# Designing a minibinder for a DipZ domain

Target sequence: MPLNGFALDGVWRVADESATARGGSALEAHFQARRVFLVLSSKGNRRRAVRVLLDGRPVSAAEAGADVRDGRLEVAAQRLYRLVSLPEVEDRTLRLELPPDVTGYAFTFG

Starting binder, 77 residues: VKEDEDKDYRIIETKEYPLDENFTVFIFRGDDGKKFYALEMKRPSKNKNEPDSEFYFAKSESKLKKKLKELEEELEQ

Co-folded model of the target and the binder:
């Protein structure tokens, strides 16, 4: 299976240095790191839930970054969100399932 | 009024183009043929205060090239 290191799925609106989910939207990233951070925003600062999966399963409490509960990230204000925190570096595949009007800017692994 | 920024595009394809050990380009194709980009930078893992890798979106090839030049200059420091 040709898994790219980074892929977008579904409907998106693309701006100069960001992408906004618009329907059926998902983002996948293959990473080798212990932590994953992403700058996200939500239109109008309304709380919108993003599902966070590792290797096809909702991230567990042991894998979750500080901003994730029950495999979900509530995005509102534009800031750096902490999605994944592992005890050591691992080779994993991140999948985000985003509702409409959530915008992604940059990803940081490490 | 912005020319092309207000359209929604269904992404049908992603292709990966490694450039070297530090940079990889991703090209996304919408169902209308329009292309969008992302750039991955992998840092040498020698500075604990810097991330191991970062991804950036770019709307156009010219924006991608500009970002790549900026990041290449950053790595030379």
């Amino acid at each position: 299976m040709p898994l790219n290191g980074f892929a977008l799925d579904g409907v998106w609106r693309v701006a100069d240095e960001s992408a906004t989910a618009r329907g059926g939207s998902a983002l996948e990233a293959h990473f080798q790191a212990r932590r994953v951070f992403l700058v996200l925003s939500s239109k109008g600062n309304r709380r919108r839930a993003v599902r966070v999966l590792l290797d096809g399963r909702p991230v567990s409490a042991a894998e979750a970054g500080a901003d994730v509960r029950d495999g979900r990230l509530e995005v509102a204000a534009q800031r750096l969100y902490r999605l994944v925190s592992l005890p050591e570096v691992e080779d994993r595949t991140l999948r985000l399932e985003l509702p409409p009007d959530v915008t992604g800017y940059a990803f940081t692994f490490g | 009024v912005k020319e092309d920024e207000d359209k929604d595009y269904r992404i049908i394809e992603t292709k990966e183009y490694p450039l070297d050990e530090n940079f990889t380009v991703f090209i996304f194709r919408g169902d209308d043929g329009k292309k969008f980009y992302a750039l991955e930078m992998k840092r040498p893992s020698k500075n604990k205060n810097e991330p191991d890798s970062e991804f950036y979106f770019a709307k156009s090839e010219s924006k991608l090239k500009k970002k790549l030049k900026e990041l290449e200059e950053e790595l030379e420091q």

The target is a DipZ thioredoxin-like C-terminal domain-containing protein from Actinomycetota. The site is mostly β-strand, combining the target's hydrophobic Phe6, Leu8, Val14, Phe107 and Phe109 with charged Arg13, Asp16, Glu17 and Arg22. Every structure and outcome here is a computed prediction, with no binding measured. Each mutant is compared with the parent, the best design so far, which is replaced only when a mutant outperforms it.

## The binder's sheet

What happens when binder Asp8, in strand 1, changes to Arg? The mutant is predicted to bind far worse. Asp8 forms salt bridges with the target's Arg13 and Arg22, while the mutant cannot be placed on the target with confidence. A positive charge facing these arginines probably turns attraction into repulsion.

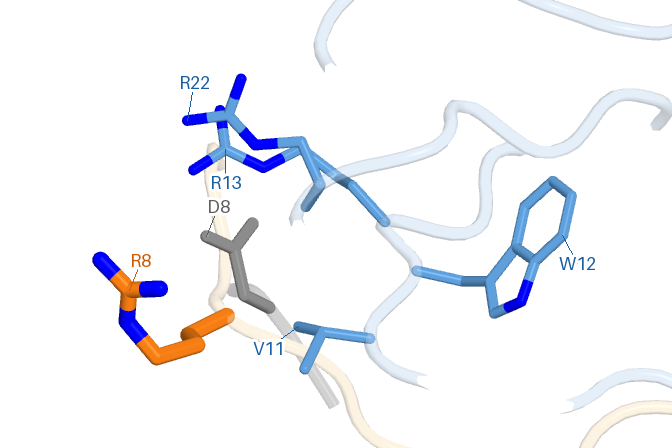
Asp8 to Arg, overlaid on the parent's pose near target Val11, Arg13 and Arg22, with the old side chain gray, the new one orange and target residues blue. In every panel, a dashed line is a polar contact in that particular model; the description keeps to bonds found in a majority of the models.

How does Glu16 to Met, in binder strand 2, fare? Predicted binding is reduced. Glu16 lies against target Asn4 and hydrogen-bonds to the backbone of Gly5, whereas Met touches Pro2 instead. Binder Thr14 also loses its hydrogen bond to Asn4, so the polar anchoring of this edge may be what suffers.

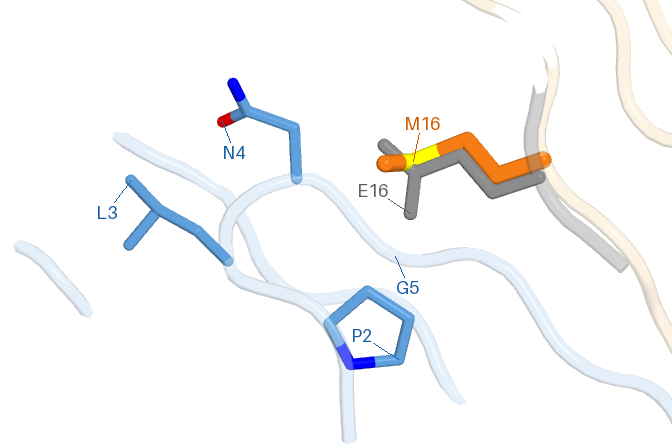
Glu16 to Met beside target Pro2, Asn4 and Gly5.

What does Phe36 to Ile do in binder strand 4? It gives a poorer predicted binder. Both side chains reach target Val14, though binder Ile11 loses contact with target Trp12. The smaller, branched Ile may fill this hydrophobic space less well than a flat ring.

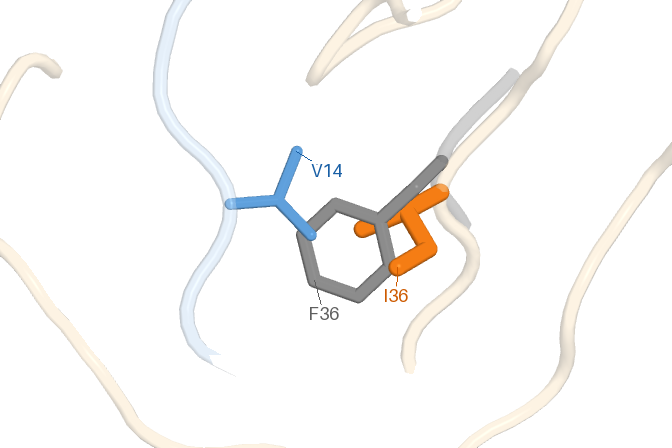
Phe36 to Ile beside target Val14.

What about Asp8 to Glu together with Glu54 to Leu, in binder strand 5? Predicted binding is essentially unchanged. Glu8 keeps the salt bridge to target Arg22 and still touches Arg13, while Leu54 rests on target Thr108, which Glu54 only grazes. Retaining the negative charge plausibly makes the change at position 8 tolerable.

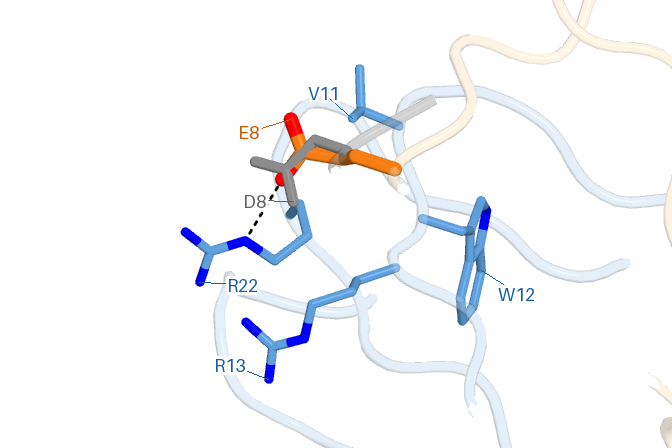
Asp8 to Glu near target Val11, Arg13 and Arg22.

## The helix and the loop before strand 5

What follows from Lys63 to Ile, in the binder's helix? This mutant is expected to be a stronger binder and becomes the parent. Lys63 forms a salt bridge with target Asp16, while Ile lies against both Asp16 and Glu17. Exposed salt bridges often contribute little because water competes for the charges, so a compact side chain that fits the loop may be worth more.

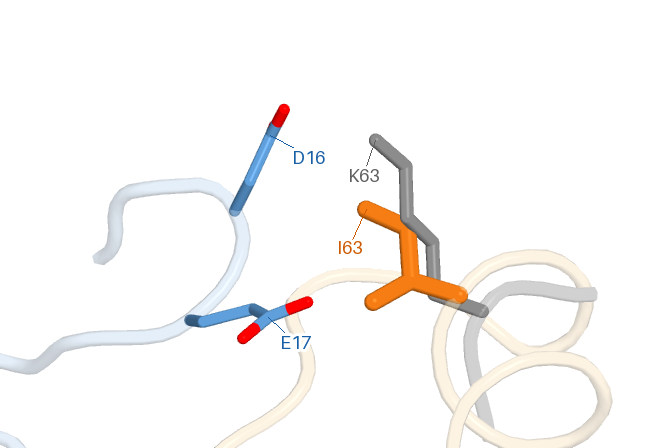
Lys63 to Ile beside target Asp16 and Glu17.

How do Lys48 to Arg, in a binder loop, and Asp52 to Asn, in strand 5, fare together? Predicted binding stays about level. Lys48 only brushes target Arg35, and Arg48 finds no steady partner. Asn52 loses Asp52's backbone hydrogen bond to target Phe109 and most of its contact with Gly110, suggesting that this end of the strand pairing is dispensable.

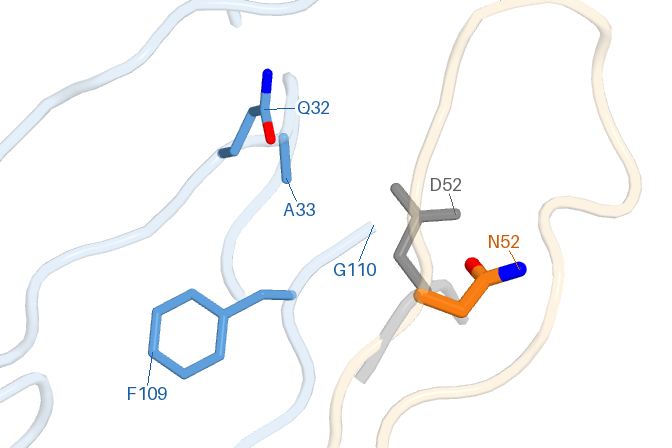
Asp52 to Asn near target Gln32, Phe109 and Gly110.

Back in the helix, what does Ile63 to Tyr do? The mutant is inferior by the score. Tyr hydrogen-bonds to target Asp16 but gives up Ile's contact with Glu17. The new bond apparently does not compensate for a poorer fit.

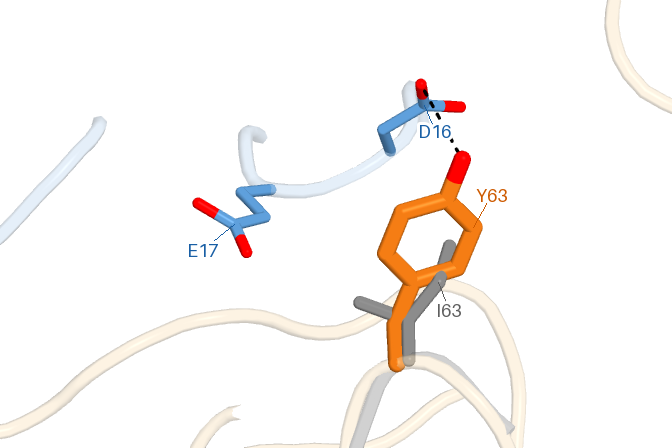
Ile63 to Tyr beside target Asp16 and Glu17.

And Ile63 to Phe? It is predicted to bind worse than the parent. Phe touches only target Asp16, and binder Lys67 loses its salt bridge to target Glu17. Both aromatic mutants suggest that a ring is too bulky for this spot.

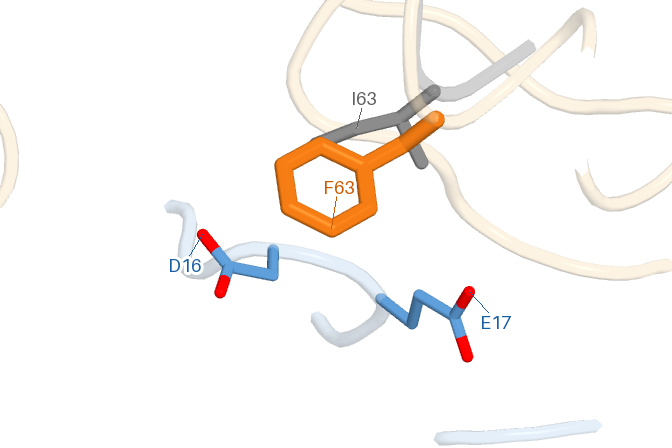
Ile63 to Phe beside target Asp16 and Glu17.

What is the effect of Lys48 to Phe in the binder loop? Predicted binding hardly moves. Lys is at the fringe of the site and Phe makes no lasting target contact, so the ring presumably has nothing to bury itself against.

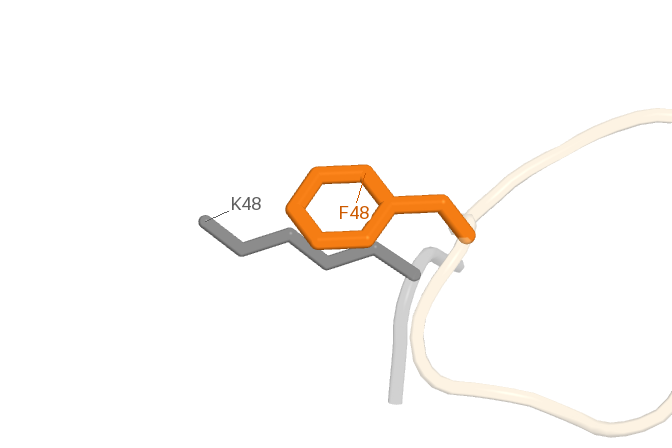
Lys48 to Phe, with no target residue close enough to draw.

## Strand 5 and the hydrophobic patch

What happens with Glu54 to Thr and Phe55 to Tyr, neighbors in binder strand 5? Predicted binding is improved, and both mutations pass into the new parent. Thr54 hydrogen-bonds to target Thr108, which Glu scarcely reaches. Tyr55 keeps the ring contacts with target Phe6 and Phe109 and the backbone hydrogen bond to Phe107, though it no longer leans on that residue. Binder Asp52 loses its backbone bond to Phe109. Thr suits β-strands and its new bond may help, but neither mutation can be credited alone.

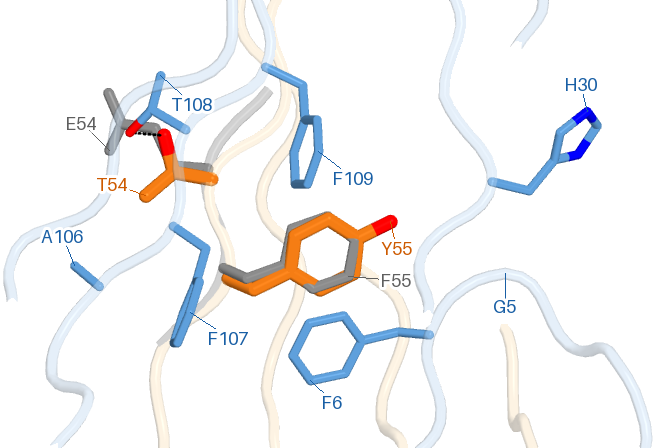
Glu54 to Thr and Phe55 to Tyr near target Phe6, Phe107, Thr108 and Phe109.

How does Tyr55 to Asn fare alongside Lys7 to Phe, in a binder loop? The pair is expected to make a weaker binder. Asn55 keeps the backbone bond to target Phe107 and touches Phe6, but loses Phe109. Both Lys7 and Phe7 merely skim the target around Arg13. Losing the ring at 55 is the likelier cause, although the mutations are not tested separately.

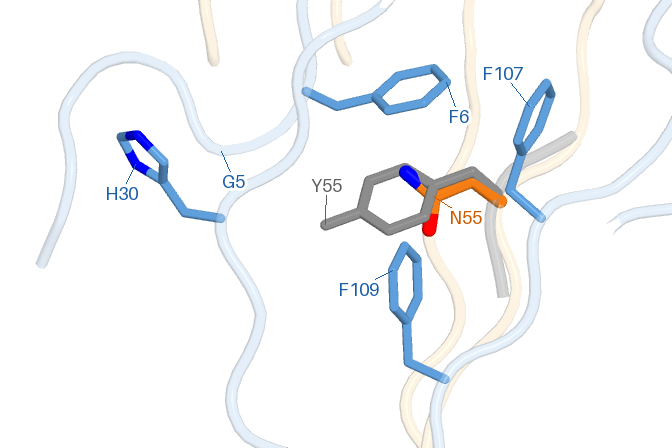
Tyr55 to Asn near target Phe6, Phe107 and Phe109.

What does Phe36 to Tyr do in binder strand 4? The mutant is a poorer predicted binder. In this parent Phe36 touches target Leu8 and Val14, while Tyr retains only Val14. Its hydroxyl may be awkward to accommodate in nonpolar surroundings.

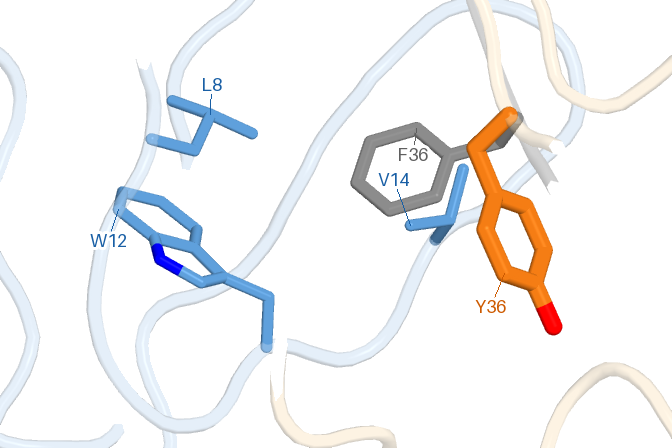
Phe36 to Tyr near target Leu8, Trp12 and Val14.

What about Phe36 to Leu combined with Ile11 to Leu, in a binder loop? Predicted binding is sharply reduced. Leu11 keeps Ile's contact with target Leu8 and backbone bond to Gly10, and adds Trp12. Leu36 loses target Leu8, and binder Tyr9 loses target Val14. The result fits a preference for Phe at 36, but Leu11 may share responsibility.

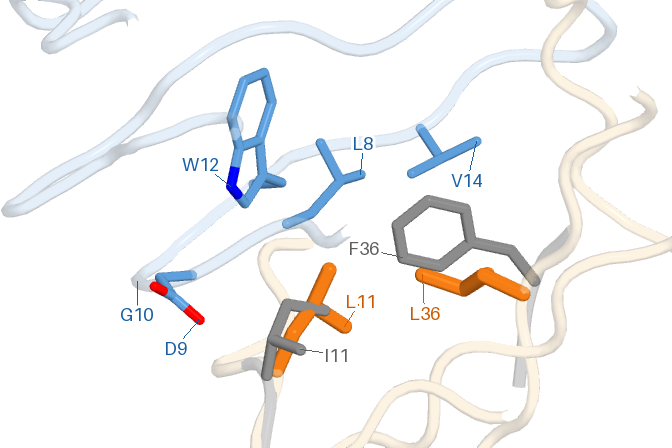
Ile11 to Leu and Phe36 to Leu near target Leu8, Gly10, Trp12 and Val14.

## Along strand 5 and the loops

How do Asp4 to Thr, near the binder's N-terminus, and Asp52 to Ile, in strand 5, fare? Predicted binding is much the same. Position 4 has no steady partner either way. Ile52 exchanges Asp's contact with target Gly110 for glancing ones with Thr108 and Phe109, so both positions appear peripheral.

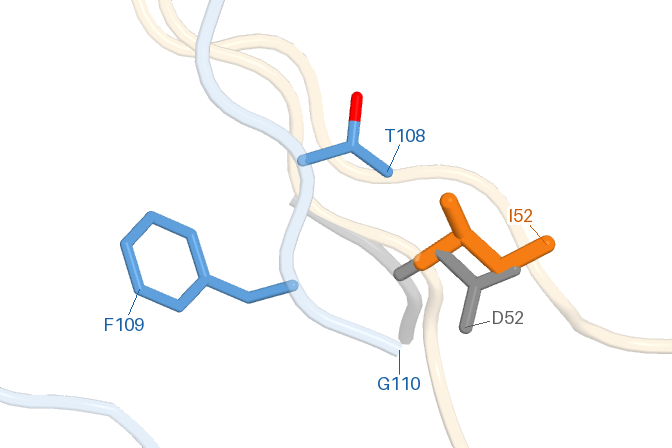
Asp52 to Ile near target Thr108, Phe109 and Gly110.

What follows from Lys59 to Leu, in the binder loop after strand 5? It is predicted to bind worse. Both residues touch target Val14, Ala15 and Asp16 and make a backbone hydrogen bond with Asp16, so local contacts do not explain the drop. Lys may offer a favorable charge near this acidic loop.

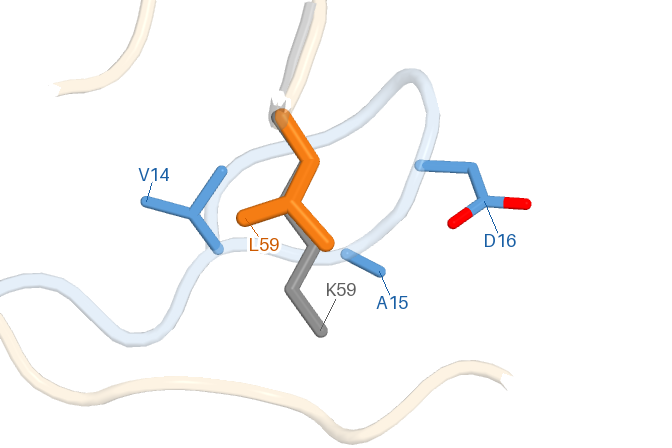
Lys59 to Leu beside target Val14, Ala15 and Asp16.

What do Asp6 to Thr, in a binder loop, and Ser53 to Arg, in strand 5, do together? The mutant is on a par with the parent by the score. Thr6 loosens Asp6's contact with target Arg13. Arg53 keeps the backbone bond to target Phe109 and adds a hydrogen bond to Gln32. These changes may cancel, or each may matter little.

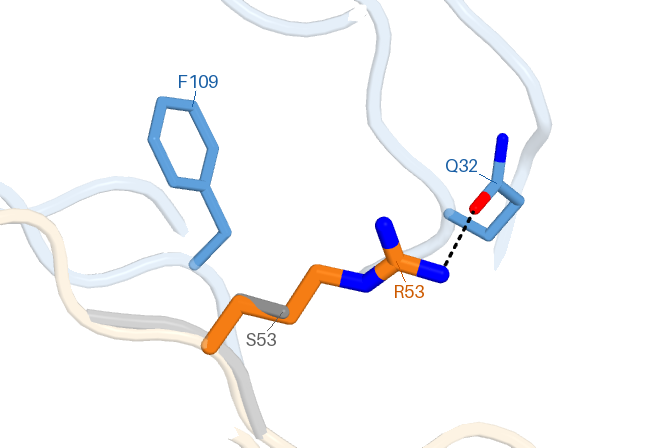
Ser53 to Arg near target Gln32 and Phe109.

What happens with Phe57 to Asn in binder strand 5? The mutant is expected to be a much weaker binder. Phe57 nestles among target Phe6, Glu17, Ser18, Ala19, Gly104 and Phe107, whereas Asn reaches only Ser18. The small polar side chain probably leaves this pocket largely empty.

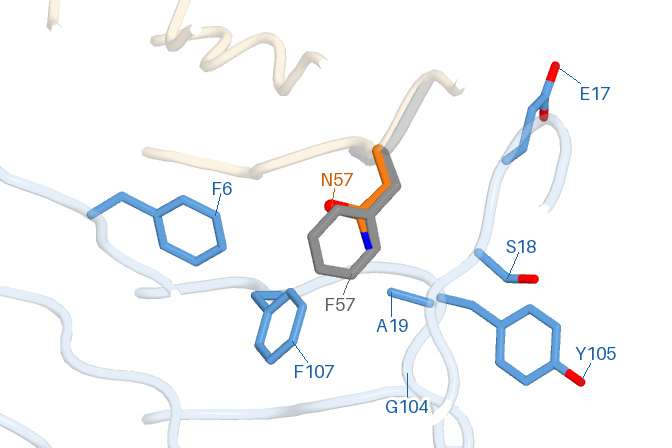
Phe57 to Asn among target Phe6, Glu17, Ser18, Ala19, Gly104 and Phe107.

What is the effect of Lys48 to Gly in the binder loop? Predicted binding is effectively unchanged. Neither residue holds a target contact, and the similar results with Arg and Phe suggest that this side chain hardly matters.

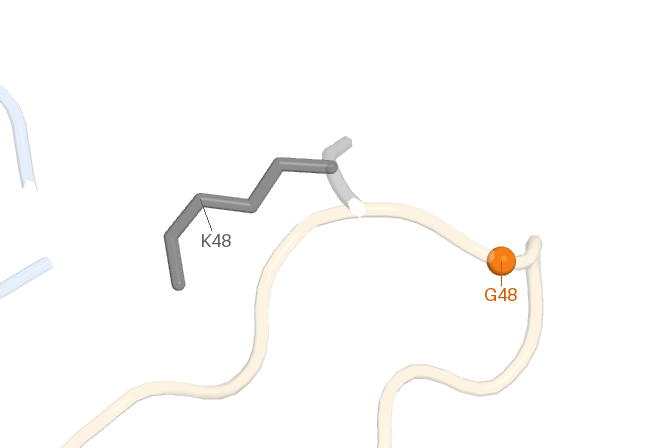
Lys48 to Gly, with the parent overlaid on the mutant's pose and no target residue close enough to draw.

How does Ser53 to Ile fare in binder strand 5? The mutant is predicted to bind about as well as the parent. Like Ser and Arg, Ile keeps the backbone hydrogen bond to target Phe109, so this position seems to contribute mainly through its main chain.

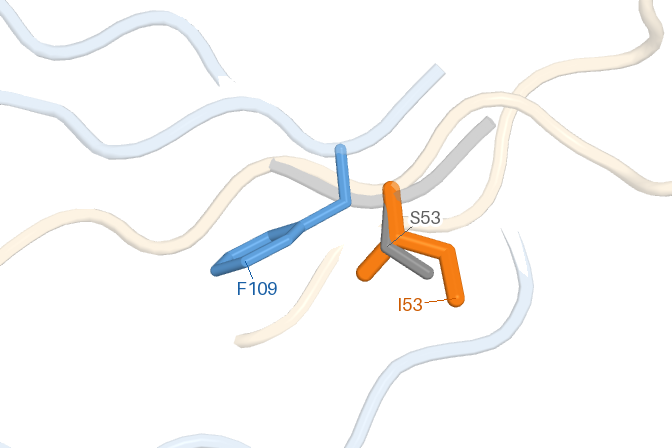
Ser53 to Ile beside target Phe109.

## The whole interface

The best design carries Lys63 to Ile, Glu54 to Thr and Phe55 to Tyr. It is predicted to bind far better than the starting binder, with a confidently modelled interface.

Final binder: VKEDEDKDYRIIETKEYPLDENFTVFIFRGDDGKKFYALEMKRPSKNKNEPDSTYYFAKSESILKKKLKELEEELEQ

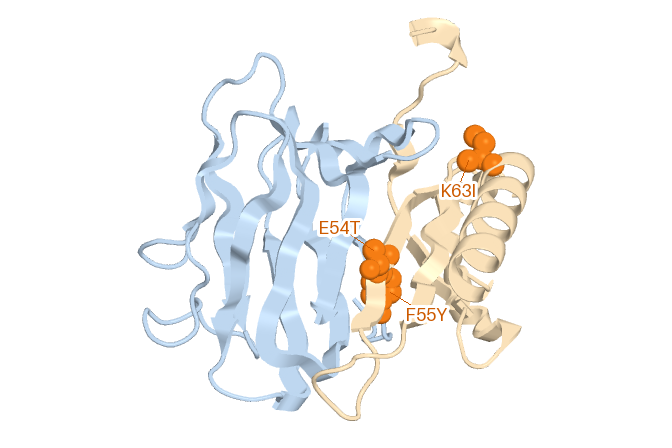
The final complex, with the target pale blue, the binder pale orange and the side chains that differ from the start as orange spheres.

The predictions favor a binder that pairs its backbone with the target's strands around Trp12 and Phe107 and covers the hydrophobic patch with aromatic rings. Binder Phe57 fills the pocket by target Phe6 and Ala19, Phe36 covers Leu8 and Val14, and Tyr55, favored together with Thr54, meets Phe6 and Phe109.

Around this core, they favor an acidic residue at binder position 8 facing target Arg13 and Arg22, and binder Glu16 by target Gly5. Beside target Asp16, they prefer Lys at 59 and compact Ile at 63. Binder positions 48, 52 and 53 appear tolerant. The changes they disfavor are a positive charge at 8, Met at 16, small polar residues in place of the rings at 57 and probably 55, aliphatic residues or Tyr at 36, Leu at 59, and aromatic rings at 63.